# Computed changes to an antibody Fv against a tail tube protein

The target is the tail tube protein from Pseudomonadota, possibly one domain of it.

Target sequence: MSSTAYDSYLDDVLAGNITKGDTYYVMLVGSGYTENKGTHTKRSDITSEVSGTGYTAGGQAIVPTFTKDTTNHRVVVTFPQVAWANSTITARKAVYYKRRGGAASADELVCVDDFGADVSTSAGTFTLNATTITINTPA

Starting antibody Fv, heavy and light chains: VH: QVQLQQSGPDVVRPGVSVKISCKGSGYTYENAVYHWVKQSHAKSLEWIGVITSNNGGIKYNQKFKGKAAITVDKSSSTAYLELARLTSEDSAIYYCASFIIDTGEIYWGQGTSVTVSS VL: DIVLTQSPATLSVTPGDSVSLSCRASQTVGDSLHWYQQKSHESPRLLIKYANLLDSGIPSRFSGSGSGTDFTLSINSVETEDFGMYFCQQTLNFPKTFGAGTKLELK

Predicted structure:
Amino acid sequence: MSSTAYDSYLDDVLAGNITKGDTYYVMLVGSGYTENKGTHTKRSDITSEVSGTGYTAGGQAIVPTFTKDTTNHRVVVTFPQVAWANSTITARKAVYYKRRGGAASADELVCVDDFGADVSTSAGTFTLNATTITINTPA
Amino acid sequence: QVQLQQSGPDVVRPGVSVKISCKGSGYTYENAVYHWVKQSHAKSLEWIGVITSNNGGIKYNQKFKGKAAITVDKSSSTAYLELARLTSEDSAIYYCASFIIDTGEIYWGQGTSVTVSS
Amino acid sequence: DIVLTQSPATLSVTPGDSVSLSCRASQTVGDSLHWYQQKSHESPRLLIKYANLLDSGIPSRFSGSGSGTDFTLSINSVETEDFGMYFCQQTLNFPKTFGAGTKLELK
């Protein structure tokens, strides 16, 4: 499993388009989605969102924490674990994004987790483990 | 139609606790983000905190840590605000508000009046 | 905490007037500034999200502008149903905060 921030994430943070108080969501996608960290910038760029019992389009709300780590000279963004109970779904990746409440083309992307394989449930609980992004301050 | 129905008004004595409910309907509960807001008088609004309906996070305004406890019951589509060790400063109208992903809109409950009297 | 200062505190107008309400933030809030209307004995109602985006079902006589620290809610040709309280809210960082409000009332 690997986590990749979209390039636009830092640009949007610097522009004030993604902020700590925003509403964040995490959605599940299938193996048909191939992330392009350089050109994918909005929720409208995401394809192959999962469908199935227990999953609602757009995914689930999530409240991250932000930790300033002065020992390692970084900010750590932590998205907590979430789960889809009573689900029958197959997912390959999870995409974290800001939800503005309008068109998908307005919703900024944060990061994508690739599970490395399809993960399936059948009338069971799909658990998405906690995810971190580390923003280092260079010398 | 999305609705947030809050519990009725409470008049309580100082030192006790109160638990306010906010029952949602007309949407898929697991996609909800619940906020709680205190209004002490018609002009003064204070954000208390936020919880997701799926245990995907909780955050409190530091001012309300130790005073407020926010919980959800997924099976009943209900969010709760519990206020501890009430004083007259806690007398207010308390609102729940929820962003509902299904509609992309924010909805407010009707408010719950809490009056603390001796 | 980010402080939002609304002015004026009260604005007295006649229907048909056009008005502007100010919200100033103690530090930049980017576009994470929202406007609410609250009529007497009612819950707040979202009017404008992210500085200038009209919420669904809100009349086009309402508009928002500004970014960073200075924000304006404009009402073009006030109608009788527009009287009430108007609050700004920032959601850039926790805790989320509100201004003290502007009362729009009949002259």
């Amino acid at each position: 499993m690997s986590s990749t921030a979209y390039d636009s994430y830092l640009d949007d943070v610097l522009a004030g388009n993604i902020t700590k108080g925003d509403t964040y969501y995490v959605m599940l996608v299938g193996s048909g989605y191939t992330e392009n960290k350089g050109t994918h910038t909005k929720r409208s760029d995401i394809t192959s969102e999962v469908s199935g019992t227990g999953y609602t389009a757009g995914g689930q709300a999530i409240v991250p924490t932000f930790t300033k780590d002065t020992t390692n000279h970084r900010v750590v963004v932590t998205f907590p674990q979430v789960a889809w109970a009573n689900s029958t779904i197959t997912a390959r990746k999870a995409v974290y994004y800001k939800r503005r409440g309008g068109a998908a083309s307005a919703d900024e992307l944060v990061c994508v987790d690739d599970f490395g394989a399809d993960v399936s449930t059948s009338a069971g609980t799909f658990t998405l483990n906690a995810t971190t992004i580390t923003i280092n301050t260079p010398a | 139609q999305v609705q947030l129905q809050q519990s009725g008004p409470d008049v309580v004595r100082p030192g006790v606790s109160v638990k306010i409910s906010c029952k949602g309907s007309g949407y898929t509960y697991e996609n909800a983000v619940y906020h709680w807001v205190k209004q002490s008088h018609a002009k003064s609004l204070e954000w208390i905190g936020v919880i997701t309906s799926n245990n995907g996070g909780i955050k409190y305004n530091q001012k309300f840590k130790g005073k407020a406890a926010i919980t959800v019951d997924k099976s009943s589509s209900t969010a709760y605000l519990e206020l501890a060790r009430l004083t007259s400063e806690d007398s207010a109208i308390y609102y729940c508000a929820s962003f509902i992903i299904d509609t992309g809109e924010i909805y407010w409950g009707q408010g719950t009046s809490v009056t603390v009297s001796s | 905490d980010i402080v939002l200062t609304q002015s004026p505190a009260t604005l007295s107008v006649t229907p048909g007037d056009s008005v502007s309400l100010s919200c100033r933030a103690s530090q930049t809030v980017g576009d994470s500034l929202h406007w609410y209307q609250q009529k007497s004995h009612e819950s707040p109602r979202l009017l404008i999200k992210y500085a200038n985006l009209l919420d669904s079902g809100i009349p086009s006589r309402f508009s928002g502008s500004g970014s960073g620290t200075d924000f304006t809610l404009s009402i073009n040709s006030v109608e009788t149903e527009d009287f009430g309280m108007y609050f700004c809210q920032q959601t850039l960082n926790f805790p989320k905060t509100f201004g003290a409000g502007t009362k729009l009332e009949l002259k």

All structures here are models, and each stated effect on binding comes from a computed judgment of the interface, not from an experiment. Residues are numbered sequentially along each chain.

## 1. CDR-H3 and CDR-L3

Heavy-chain p.Ile101Ser/p.Asp102Glu/light-chain p.Asn93Asp outperforms the starting design in silico by a wide margin and becomes the working design. Heavy-chain Ile101 packs against target Tyr25, Gly58 and Arg99. Ser101 instead packs on Tyr25 and Gln60 and hydrogen-bonds to the backbone of Ala61. The pose shifts, bringing heavy-chain Tyr29 onto target Thr56 and Gln60. The smaller, polar serine probably suits this spot better, though the three changes are not separated.

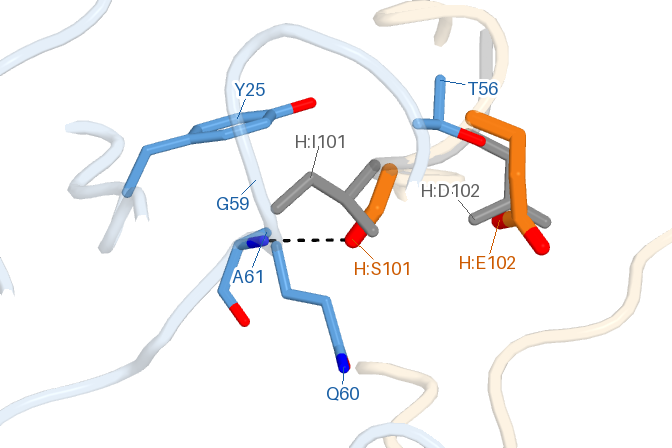
Heavy-chain p.Ile101Ser/p.Asp102Glu, old side chains gray and new ones orange, with target Tyr25, Thr56, Gly59, Gln60 and Ala61 in blue. Here and below, any dashes link polar atoms that lie close in one sampled model; the text goes by what most predictions agree on, which may be fewer bonds.

## 2. CDR-H1 and CDR-H3

With heavy-chain p.Tyr29Leu/p.Phe99Glu, predicted affinity falls, and the working design stays as it was. Tyr29 hydrogen-bonds to target Trp84 and the backbone of Thr56; Leu29 has no steady target contact. Phe99 packs on target Thr23, Tyr25 and Ala61, whereas Glu99 keeps only a hydrogen bond to Thr23. Losing two aromatic side chains likely costs more than that bond returns.

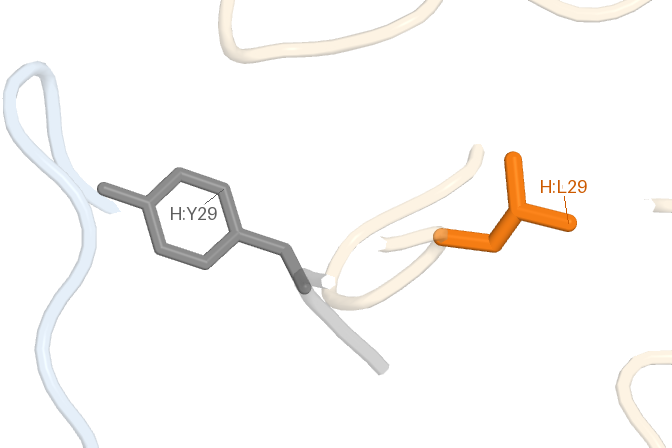
Heavy-chain p.Tyr29Leu, with no target residue close enough to be drawn.

## 3. CDR-H1, CDR-L1 and CDR-L3

Heavy-chain p.Tyr29Phe/light-chain p.Asp31Asn/p.Thr91Ser underperforms the working design in silico by a large margin and is set aside. Phe29 loses every steady contact that Tyr29 makes. Light-chain Asp31 forms a salt bridge with target Arg100; Asn31, being neutral, cannot. Ser91 keeps the backbone hydrogen bond to target Gly21, so the other two changes are the likelier sources of the drop.

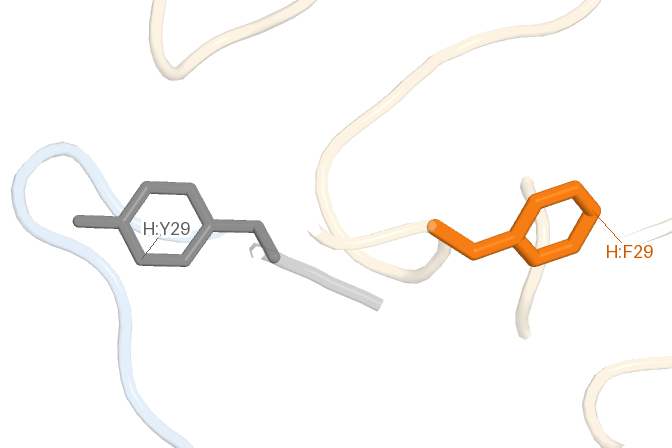
Heavy-chain p.Tyr29Phe, with no target residue close enough to be drawn.

## 4. CDR-H3 and CDR-L1

For heavy-chain p.Phe99Leu/p.Ser101Arg/light-chain p.Ser32Arg, predicted affinity falls steeply; the working design is unchanged. Leu99 keeps target Thr23 but loses Tyr25 and Ala61. Arg101 now lies against target Arg99. Light-chain Arg32 gains a salt bridge with target Asp22, yet sits close to Lys98 and Arg100. Adding positive charge to an already basic surface is a plausible reason for the loss.

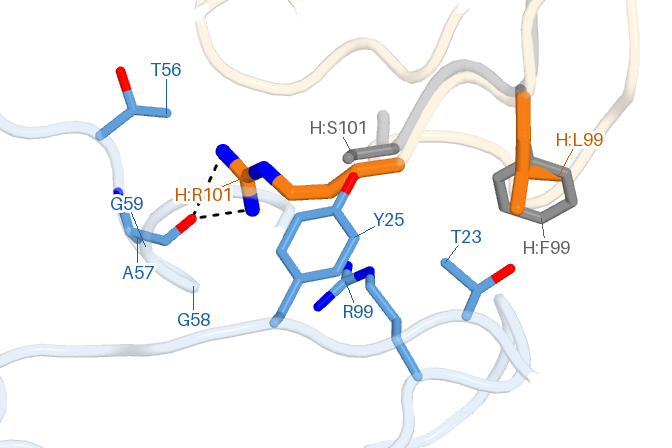
Heavy-chain p.Ser101Arg/p.Phe99Leu with target Thr23, Tyr25, Thr56, Ala57, Gly58, Gly59 and Arg99.

## 5. CDR-H3 and CDR-L1 again

Heavy-chain p.Phe99Asn/light-chain p.Asp31Ser underperforms in silico, and the design from the first trial remains in use. Asn99 still packs on target Thr23 and gains a backbone hydrogen bond to Tyr25, but no longer packs on Tyr25 or Ala61. Ser31 has no steady contact where Asp31 pairs with Arg100. The missing charge pair may contribute, although the pose also shifts and heavy-chain Tyr29 leaves Thr56.

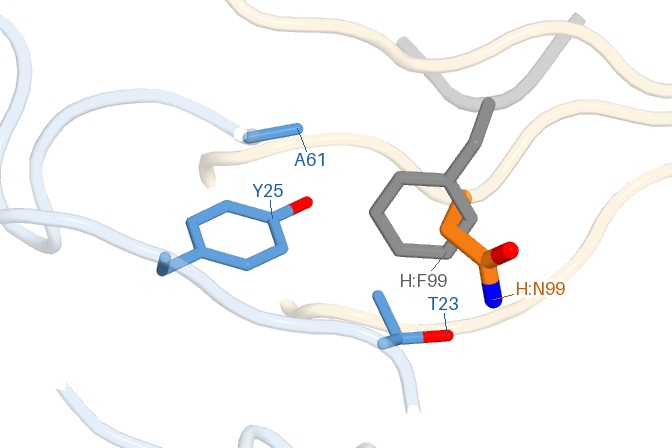
Heavy-chain p.Phe99Asn with target Thr23, Tyr25 and Ala61.

## 6. CDR-H3, CDR-L2 and CDR-L3

Predicted affinity falls for heavy-chain p.Gly104Asn/light-chain p.Tyr50His/p.Asp93Leu, so nothing is carried forward. Asn104 gains hydrogen bonds to target Arg99 and to the backbone of Gly101 and Gly102. Light-chain His50, however, loses the hydrogen bond to Asp22 and the packing on Lys98 that Tyr50 provides. Leu93 packs on target Lys20, where an apolar side chain is perhaps a poorer partner than aspartate.

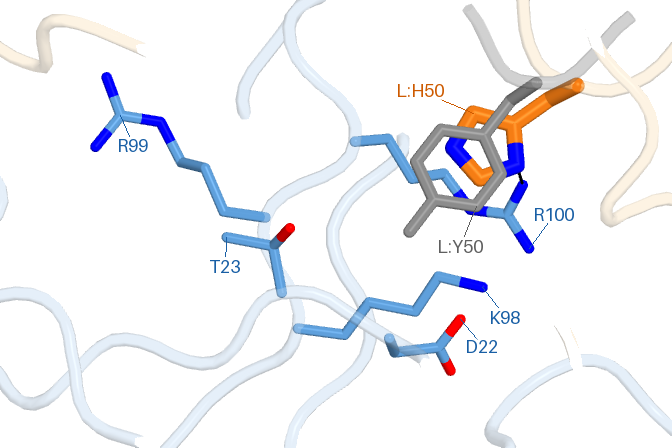
Light-chain p.Tyr50His with target Asp22, Thr23, Lys98, Arg99 and Arg100.

## 7. CDR-H2 and CDR-L3

Heavy-chain p.Thr52Val/light-chain p.Leu92Tyr outperforms the working design in silico and replaces it. Thr52 packs on target Val63; Val52 packs on Ala61, an apolar match that may help. Light-chain Tyr92 keeps the contacts of Leu92: packing on Thr19 and backbone hydrogen bonds to Thr19 and Gly21. Heavy-chain Tyr29 loses its main contacts as the pose shifts, while Asn31 gains a hydrogen bond to the backbone of Gly59. Credit cannot be divided between the two changes.

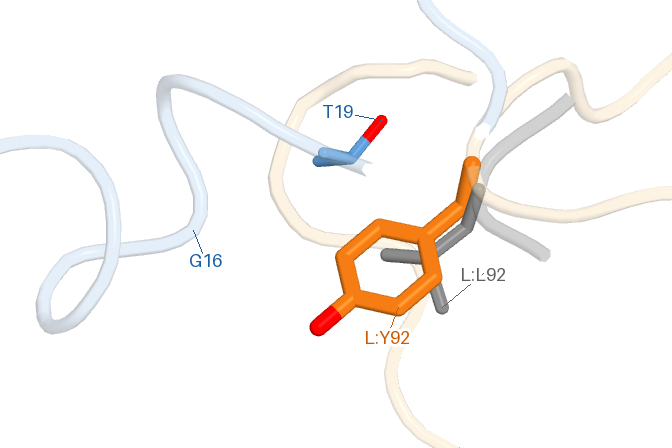
Light-chain p.Leu92Tyr with target Gly16 and Thr19.

## 8. CDR-H2, CDR-L2 and CDR-L3

Heavy-chain p.Asn54Asp/light-chain p.Tyr50Phe/p.Phe94Val falls far short of the new working design in silico and is dropped. Asp54 adds a hydrogen bond to target Gln60, and Phe50 still packs on Lys98 and Arg100. Light-chain Phe94 packs on Lys20 and Gly21, but Val94 hardly reaches them, probably because it is smaller. That alone may not explain so large a drop.

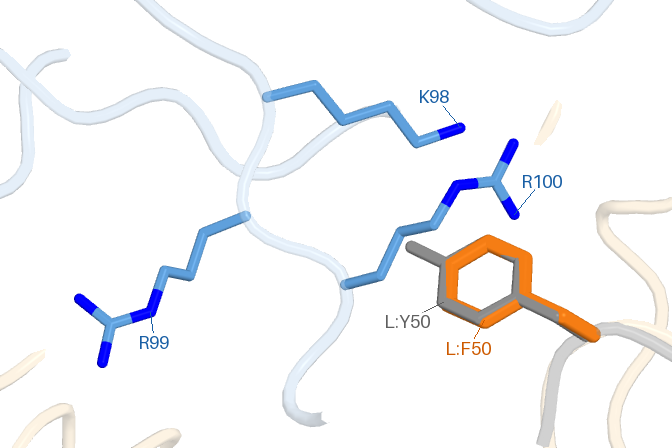
Light-chain p.Tyr50Phe with target Lys98, Arg99 and Arg100.

## 9. CDR-H2 and CDR-L3 again

Heavy-chain p.Asn54Gln/light-chain p.Lys96Tyr leaves predicted affinity essentially unchanged, and the working design is kept. Gln54 packs on target Gln60 just as Asn54 does, which is unsurprising for two amides. Light-chain Tyr96 gains packing on Gly21 and a hydrogen bond to its backbone, but with no visible benefit overall.

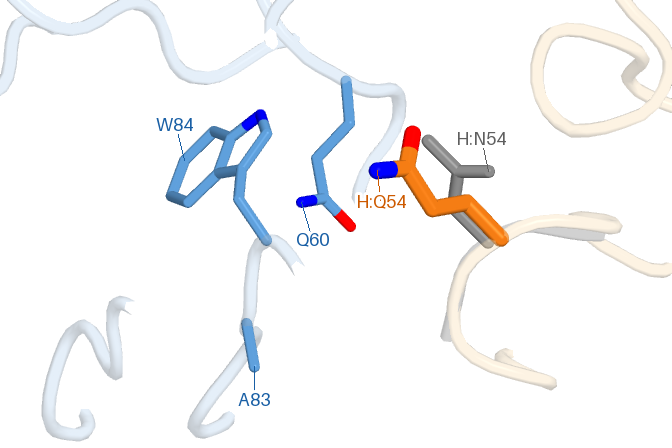
Heavy-chain p.Asn54Gln with target Gln60, Ala83 and Trp84.

## 10. CDR-L2 and CDR-L3

Light-chain p.Tyr50His/p.Phe94Tyr underperforms in silico, leaving the working design in place. His50 keeps target Arg100 but loses Lys98, and Tyr94 keeps Gly21 but loses Lys20. Histidine's smaller ring may simply cover less of the surface; how much each change costs is unclear.

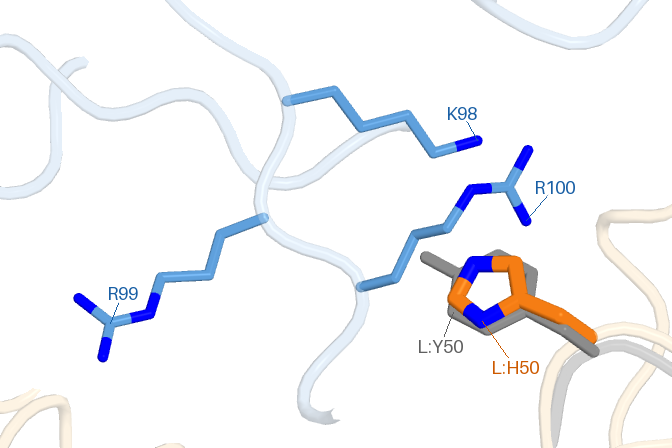
Light-chain p.Tyr50His with target Lys98, Arg99 and Arg100.

## 11. CDR-H1 and CDR-L1

Predicted affinity falls with heavy-chain p.Tyr29Ile/light-chain p.Ser32Thr, and the seventh mutant stays the working design. Tyr29 makes only slight contact with target Thr56 here, and Ile29 makes none that lasts. Thr32 touches Thr19, Asp22 and Lys98 as lightly as Ser32. Heavy-chain Asn31 trades its hydrogen bond to the Gly59 backbone for one to Thr56. These contacts do not clearly explain the loss.

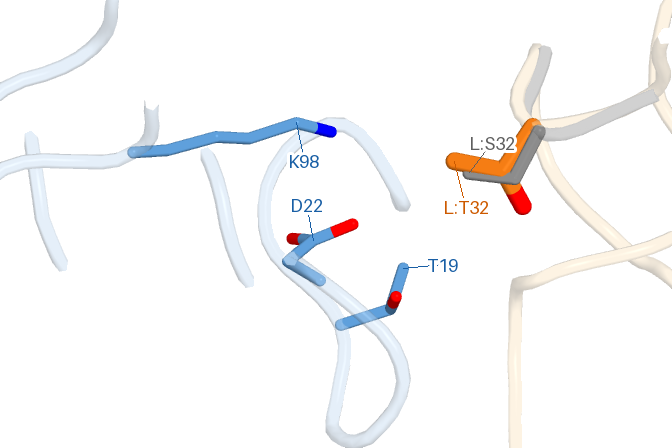
Light-chain p.Ser32Thr with target Thr19, Asp22 and Lys98.

## 12. Light-chain framework and CDR-L3

Light-chain p.Lys49Leu/p.Phe94Ile underperforms the working design in silico and goes no further. Lys49 hydrogen-bonds to the backbone of target Gly101; Leu49 packs there but, with an apolar side chain, cannot replace the bond. Ile94 keeps Gly21 and loses Lys20. Either change could be responsible.

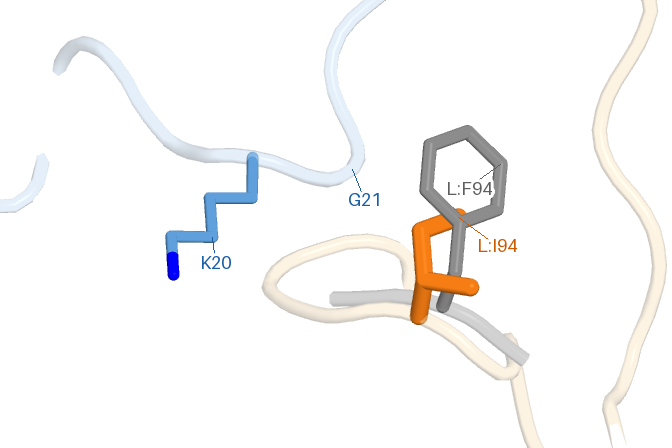
Light-chain p.Phe94Ile with target Lys20 and Gly21.

## 13. CDR-H1, CDR-H2 and CDR-H3

Heavy-chain p.Asn31His/p.Gly57Ser/p.Gly104Leu brings a large fall in predicted affinity, so the working design stands. His31 packs on target Gln60 but gives up the hydrogen bond from Asn31 to the Gly59 backbone. Nearby Asn55 also loses its hydrogen bonds to Gln60 and the Ala61 backbone. Ser57 makes little contact, and Leu104 packs on Arg99. The lost polar contacts may outweigh that packing.

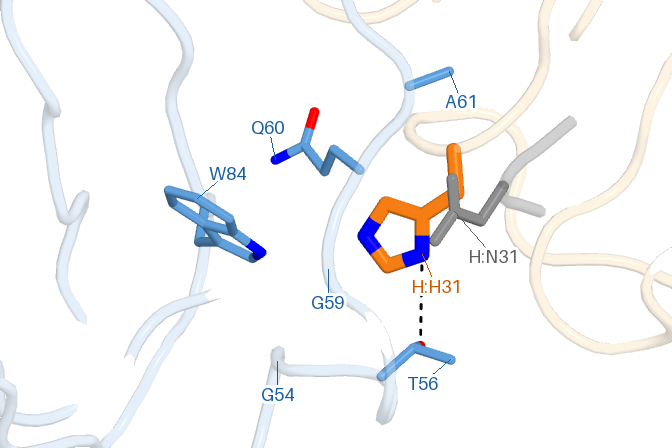
Heavy-chain p.Asn31His with target Gly54, Thr56, Gly59, Gln60, Ala61 and Trp84.

## 14. CDR-H2 and CDR-H3

Heavy-chain p.Ile58Leu/p.Gly104Tyr underperforms in silico and is not adopted. Leu58 touches target Val63 as faintly as Ile58. Tyr104 packs on Thr23, Tyr25, Arg99, Arg100 and Gly101 and hydrogen-bonds to Thr23, yet heavy-chain Phe99 loses Tyr25 and Arg99. The bulky new side chain probably competes with Phe99 for the same surface.

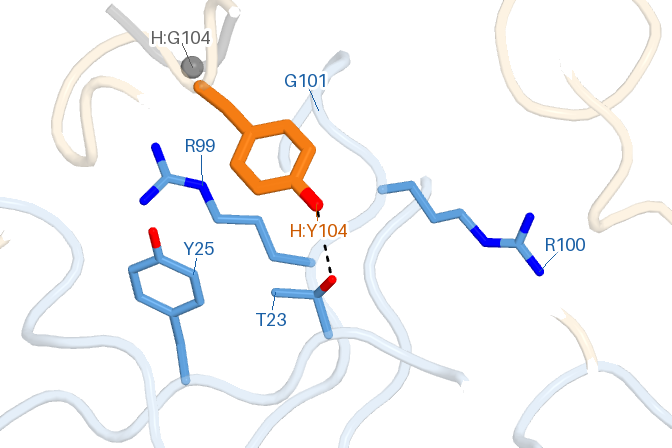
Heavy-chain p.Gly104Tyr with target Tyr25, Thr23, Arg99, Arg100 and Gly101.

## The final design

The best design overall is the seventh mutant, which far outperforms the start in silico. It carries heavy-chain p.Thr52Val/p.Ile101Ser/p.Asp102Glu and light-chain p.Leu92Tyr/p.Asn93Asp.

Final design, heavy and light chains: VH: QVQLQQSGPDVVRPGVSVKISCKGSGYTYENAVYHWVKQSHAKSLEWIGVIVSNNGGIKYNQKFKGKAAITVDKSSSTAYLELARLTSEDSAIYYCASFISETGEIYWGQGTSVTVSS VL: DIVLTQSPATLSVTPGDSVSLSCRASQTVGDSLHWYQQKSHESPRLLIKYANLLDSGIPSRFSGSGSGTDFTLSINSVETEDFGMYFCQQTYDFPKTFGAGTKLELK

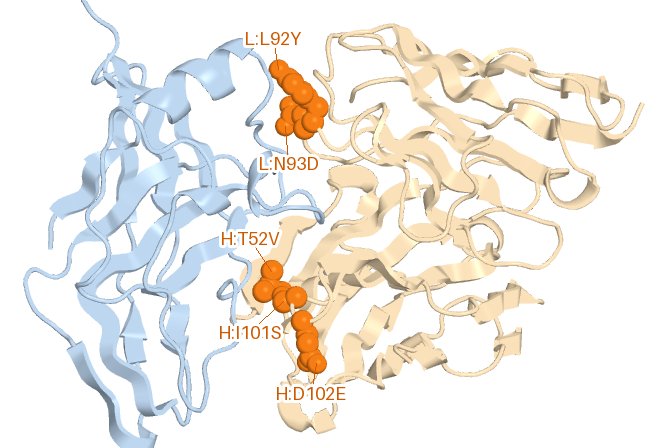
The whole final complex, target pale blue and binder pale orange, with side chains that differ from the start as orange spheres.

## What this target wants from a binder

The predictions favor an aromatic side chain at heavy-chain 99, against target Tyr25: glutamate, leucine and asparagine all appear in weaker mutants. Beside it, small, polar Ser101 is favored over isoleucine or arginine, and Gly104 over asparagine, leucine or tyrosine, even where those gain contacts. Valine at 52 suits Ala61. Asn31 and Asn55 supply hydrogen bonds around Gly59 to Ala61, and position 54 tolerates glutamine. Tyr29 is best kept, though its contacts in the final model are slight.

On the light chain, the basic patch of Lys98 and Arg100 favors Asp31 and Tyr50, while Lys49 holds the Gly101 backbone. Phe94 covers Lys20 and Gly21 better than valine, isoleucine or tyrosine, and Tyr92 packs on Thr19. The predictions advise against adding positive charge near the basic patch, neutralizing Asp31 or trimming Phe94. Nearly all these changes were tested in combination, so each position's own share remains uncertain.